Interviewer: We start with a 64-residue minibinder against damage-inducible protein DinB.

The target sequence is: MPYDTLRVFRKHARNNRLANLRLHRACLQLSQEAFVARRVSFFPTIRATLNHIYTVDRFYIDALQGGTLGYAAFAEEQPFASMAALHGAQTELDEVLIAFVDGLDEDGLSALVNIHRGERIQLDRRDDILSHLFQHQTHHRGQVHAMLSGTAVKPPQLDEFIVGDDAQARKDEMDALGWKEDDLMFPARRPA

The starting design is: MRPRVRLNEDQEAVAFAALLRYGMDPNSLDGLTYDDAMREFAEARSAEELDELVRAYAEDERRR

How does the binder sit?

Designer: The structures and every effect on binding here are computed predictions, not measurements. The binder lays its first helix along DinB. Its Asp10 hydrogen-bonds to target His52, His136 and His140, while its Glu9 and Glu12 form salt bridges with target Arg117. Binder Ala13, Val14 and Phe16 meet the target's aromatic residues Phe43, Tyr71 and Phe74. At the start of helix 4, binder Ala47 makes a backbone-to-backbone hydrogen bond with target Phe42. This design is our first template, the running best on which each mutant is built and against which it is judged.

Interviewer: What does p.Arg45Met do?

Designer: It is expected to hurt badly. Binder Arg45 lies in the loop before helix 4 and only grazes target Phe42, yet with methionine the binder has no reliable placement. The substitution removes a charge, but so faint a contact doesn't explain the loss. Arginine stays.

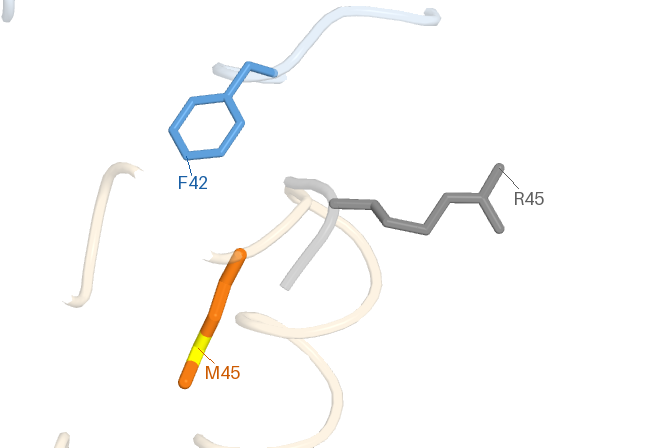
The p.Arg45Met mutant is laid onto the template's pose near target Phe42, with the old side chain gray, the new one orange and the target's residues blue. These views use one predicted model apiece and draw its polar contacts as dashes; the description keeps to bonds found in a majority of the models.

Interviewer: And p.Glu9Val with p.Glu48Pro?

Designer: The pair is expected to help, and becomes the template. In helix 1, Glu9 hydrogen-bonds to target Tyr60 and His132 and pairs with Arg117; valine trades those bonds for nonpolar contact with target Val56 and Tyr60. In helix 4, Glu48 gives up a salt bridge to target Arg38, and proline rests against target Pro44. Binder Phe16 also gains contact with target Ala75, and binder Leu29 with target Tyr71. Nonpolar side chains may suit these patches because they shed water more cheaply than charged ones, but neither substitution can be credited alone.

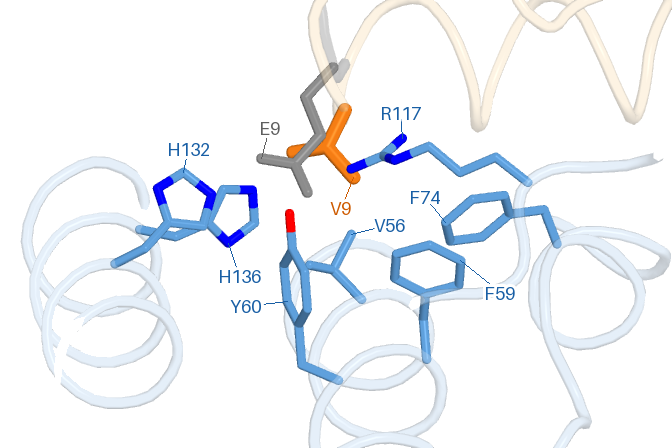
The p.Glu9Val substitution is shown among target residues including Val56, Tyr60, Arg117 and His132.

Interviewer: How does p.Ser46Lys fare?

Designer: This one is expected to hurt severely. The binder's small loop serine sits against target Phe42, and with lysine no dependable bound arrangement emerges. A long, charged side chain may fit poorly so close to the backbone hydrogen bond made by binder Ala47.

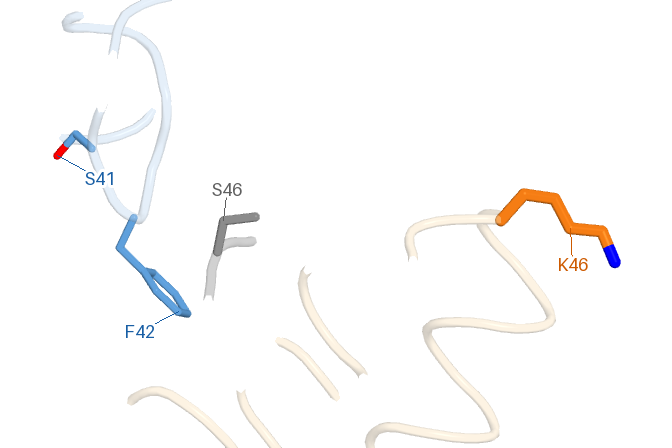
The p.Ser46Lys mutant is overlaid on the template's pose beside target Ser41 and Phe42.

Interviewer: What about p.Leu29Phe with p.Arg45Leu?

Designer: Together they are expected to hurt a great deal. In the template, Leu29 of helix 2 touches target Tyr71 and Arg45 skims target Phe42; the mutant cannot be placed with any certainty. Phenylalanine might crowd the tyrosine, but position 45 also turns nonpolar again, so either could be responsible.

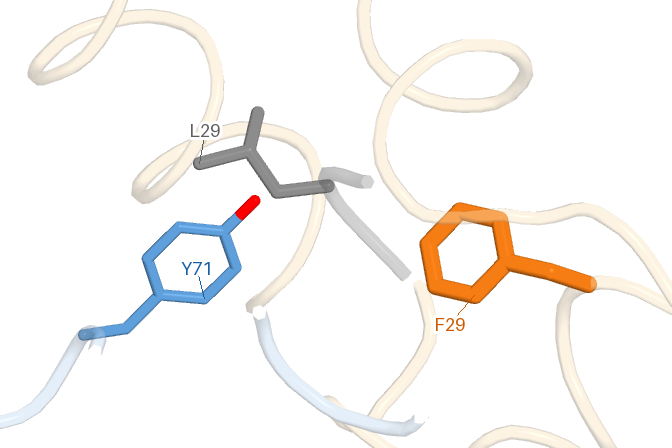
The p.Leu29Phe substitution appears near target Tyr71, with the mutant laid onto the template's pose.

Interviewer: What happens with p.Phe16Ile and p.Asn27His?

Designer: Predicted binding is about unchanged, so the template stays. In helix 1, isoleucine keeps phenylalanine's contacts with target Tyr71 and Phe74 but loses Ala75. In helix 2, Asn27 hardly reaches target Gly118 and Glu119, whereas His27 lies against both and makes a backbone hydrogen bond with Glu119. The effects may cancel, or both may be small.

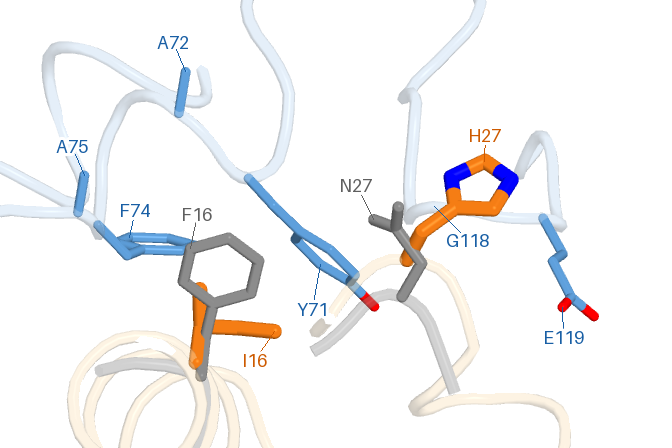
The p.Phe16Ile and p.Asn27His substitutions are shown with target residues including Tyr71, Phe74, Gly118 and Glu119.

Interviewer: And p.Val9Ile with p.Arg45Glu?

Designer: They are expected neither to help nor to hurt appreciably, and aren't kept. Isoleucine retains valine's contacts with target Val56 and Tyr60 and adds Phe59 and Phe74, so more contact need not mean a better design. Binder Glu45, like arginine, only brushes target Phe42. Reversing that charge is tolerated in this pairing, which suggests the loop doesn't specifically need a positive residue.

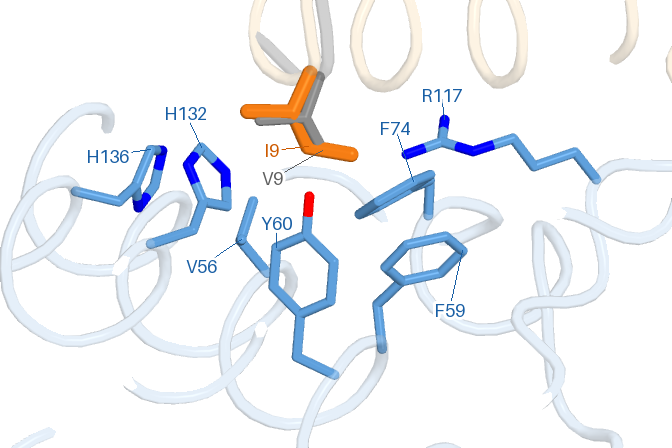
The p.Val9Ile substitution is shown among target residues including Val56, Phe59, Tyr60 and Phe74.

Interviewer: What comes of p.Val14Asp?

Designer: It is expected to hurt greatly. Val14 in helix 1 leans on target Phe43, and the aspartate mutant finds no convincing position. The likely reason is that a carboxylate pressed against a nonpolar ring loses its water and gets little in return.

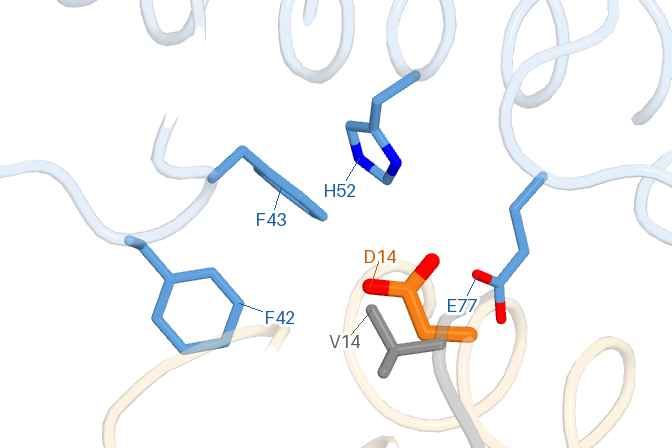
The p.Val14Asp substitution is shown with target Phe42, Phe43, His52 and Glu77.

Interviewer: How about p.Asp10Gly with p.Glu12Val?

Designer: That combination is expected to hurt heavily. Binder Asp10 bonds to the target's histidine cluster and touches Phe43, while binder Glu12 hydrogen-bonds to target Tyr71 and pairs with Arg117. Neither replacement can make those side-chain bonds, and the mutant's placement is uncertain. Glycine may also loosen the helix, though this pair can't separate the causes.

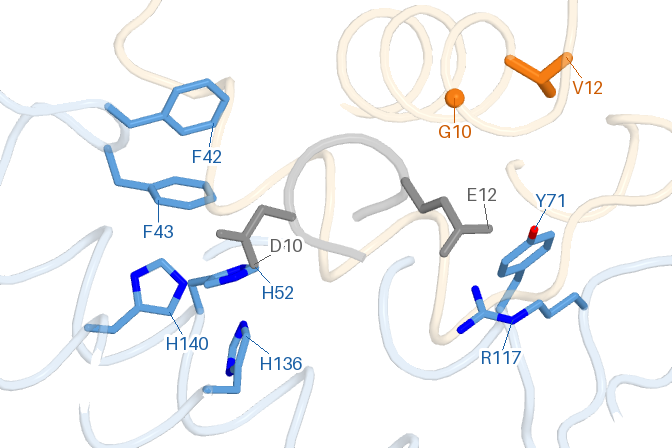
The mutant with p.Asp10Gly and p.Glu12Val is laid onto the template's pose near target residues including His52, Tyr71, Arg117, His136 and His140.

Interviewer: What do p.Asn27Gln and p.Pro48Phe do?

Designer: They are expected to hurt. Binder position 27 stays marginal, with glutamine just skirting target Tyr71 and Gly118. At binder position 48, proline's contact with target Pro44 gives way to a glancing one between phenylalanine and target Arg38. Losing that fit, along with a residue well suited to starting a helix, is a plausible cause, although it isn't isolated.

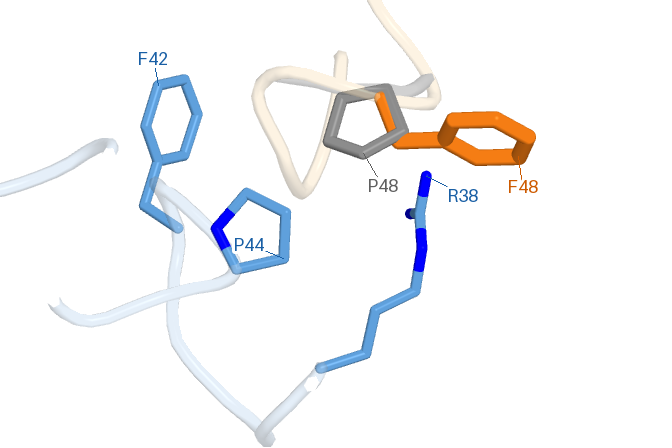
The p.Pro48Phe substitution is shown with target Arg38, Phe42 and Pro44.

Interviewer: And p.Arg45Lys?

Designer: No real change is expected, and arginine remains. Lysine makes the same faint contact with target Phe42. Charged residues are tolerated at this position, whereas the mutants carrying methionine or leucine fare far worse. Perhaps the loop needs a water-loving side chain, but the contacts don't say why.

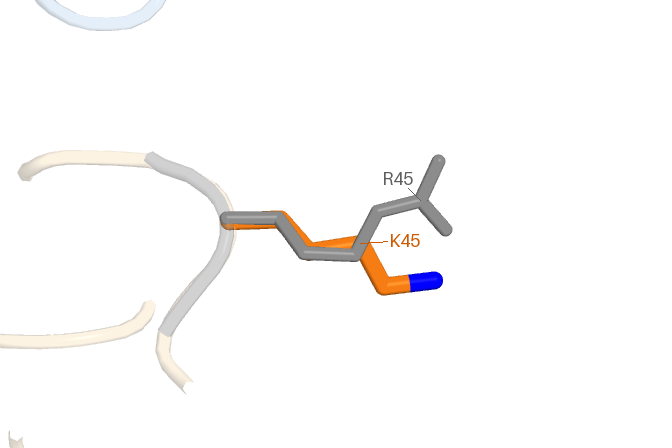
The p.Arg45Lys substitution is shown with no target residue close enough to be drawn.

Interviewer: What about p.Glu12Ala with p.Leu20Met?

Designer: The pair is expected to hurt sharply. Alanine can't reproduce Glu12's bonds to target Tyr71 and Arg117, and methionine replaces a helix 1 leucine that rests on target Ala75. No trustworthy complex results. I suspect the lost glutamate, though methionine could contribute.

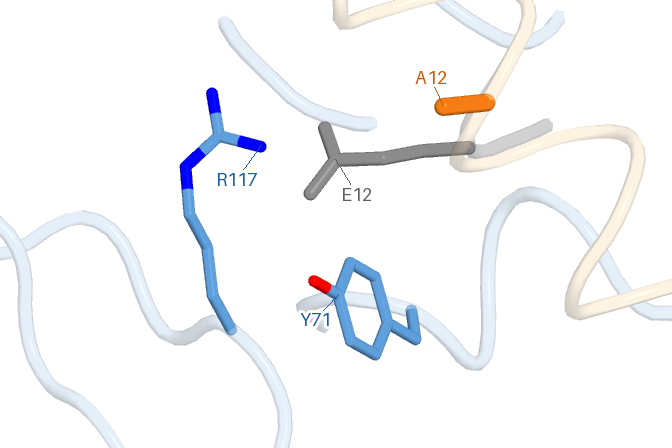
The p.Glu12Ala substitution appears beside target Tyr71 and Arg117, with the mutant laid onto the template's pose.

Interviewer: How do p.Glu12Phe and p.Asp30Glu fare?

Designer: They too are expected to hurt badly, leaving the binding position unresolved. Phenylalanine could in principle lie against target Tyr71, but it offers neither Glu12's hydrogen bond nor its salt bridge. Binder Asp30, in helix 2 against target Arg120, keeps its charge and grows longer. That looks milder, but its share is unknown.

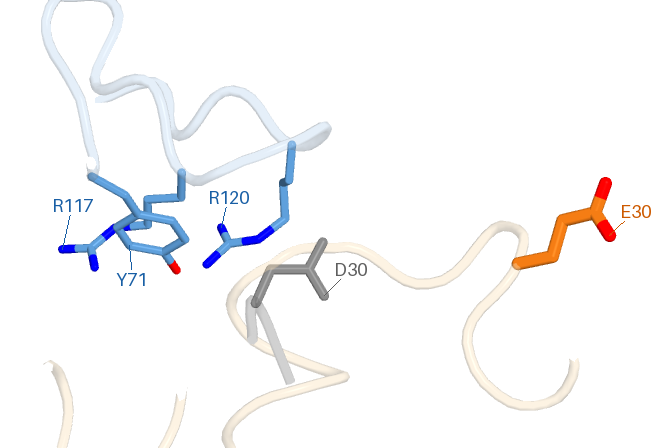
The p.Asp30Glu substitution appears with target Tyr71, Arg117 and Arg120, with the mutant laid onto the template's pose.

Interviewer: And p.Glu12Ile by itself?

Designer: Even alone, it is expected to hurt severely. With glutamate's links to target Tyr71 and Arg117 gone, the binder again has no reliable placement. This isolates position 12, and since every mutant with a nonpolar residue there fares similarly, whatever its size, I infer that the carboxylate matters.

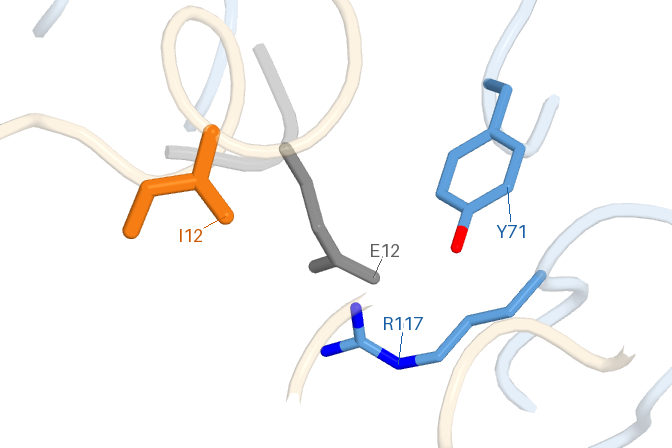
The p.Glu12Ile mutant is overlaid on the template's pose beside target Tyr71 and Arg117.

Interviewer: What happens with p.Asp10Glu and p.Asp30Trp?

Designer: This mutant is expected to hurt. Binder Glu10 touches target Phe42 and Phe43 but loses aspartate's hydrogen bonds to His52, His136 and His140. Binder Trp30 keeps contact with target Arg120 and adds Arg117, but has no negative charge to offer them. The histidines seem to need aspartate's shorter reach, although either substitution could account for the decline.

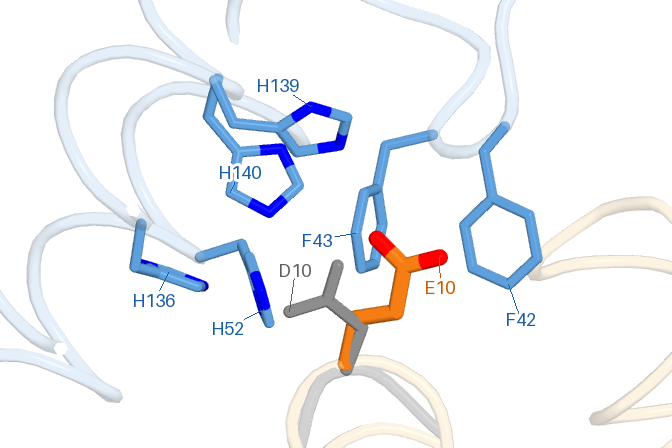
The p.Asp10Glu substitution is shown with target Phe42, Phe43, His52, His136, His139 and His140.

Interviewer: What does p.Phe16Val do?

Designer: It is expected to help, and joins the template. Valine keeps phenylalanine's contacts with target Tyr71 and Phe74 while giving up Ala75. Elsewhere, binder Glu12 settles against target Arg117 and binder Asn27 against target Gly118, and binder Leu29 leaves target Tyr71. A smaller side chain may let the binder seat better. Isoleucine brings no such gain, but it is larger than valine and comes paired with another substitution.

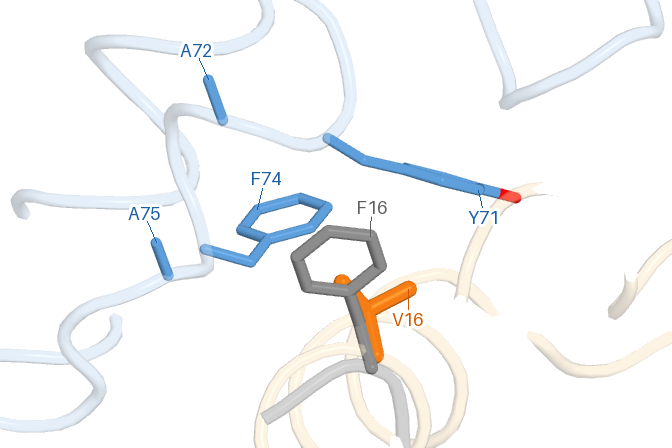
The p.Phe16Val substitution is shown with target Tyr71, Ala72, Phe74 and Ala75.

Interviewer: And p.Ala47Leu?

Designer: It is expected to hurt a great deal. Leucine still touches target Phe42 and Phe43, but alanine's backbone hydrogen bond to Phe42 disappears. Binder Ser46 and Pro48 come away from target Phe42 and Pro44, and binder Asp30 loses its salt bridge with target Arg120, while binder Pro26 gains contact with target Tyr71. The extra bulk probably pushes the backbones apart.

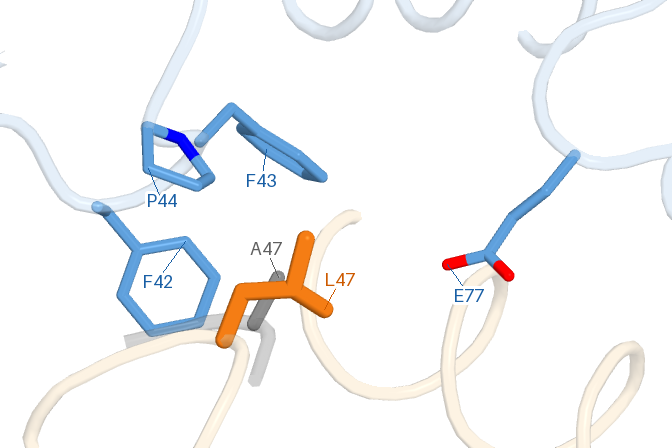
The p.Ala47Leu substitution is shown with target Phe42, Phe43, Pro44 and Glu77.

Interviewer: Which design comes out best overall?

Designer: The one carrying p.Glu9Val, p.Phe16Val and p.Glu48Pro. Its predicted binding is far better than the starting design's, and its interface is modelled with confidence.

Its sequence is: MRPRVRLNVDQEAVAVAALLRYGMDPNSLDGLTYDDAMREFAEARSAPELDELVRAYAEDERRR

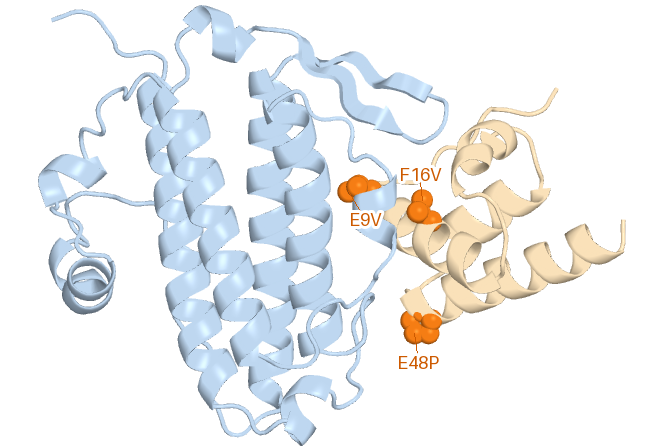
The whole final complex is shown with the target pale blue, the binder pale orange and the side chains that differ from the start as orange spheres.

Interviewer: So what does DinB want from a binder?

Designer: The predictions favor a helix with precisely placed acidic side chains: Asp10 for the target's histidines, and Glu12 for its Tyr71 and Arg117. Around them they favor compact nonpolar residues, with Val9 against target Val56 and Tyr60, Val14 against target Phe43, and Val16 against target Tyr71 and Phe74. Binder Ser46, Ala47 and Pro48 fit closely along the target loop from Phe42 to Pro44, though the gain from Pro48 and Val9 is seen only jointly. Salt bridges from binder Arg21 to target Glu77 and binder Asp30 to target Arg120 are present, but their separate worth is untested.

The predictions argue against nonpolar residues at binder positions 12 and 45, a negative charge at 14 and bulk at 46 or 47. Less certainly, they also favor avoiding a large ring at 48 and any change to the length of Asp10.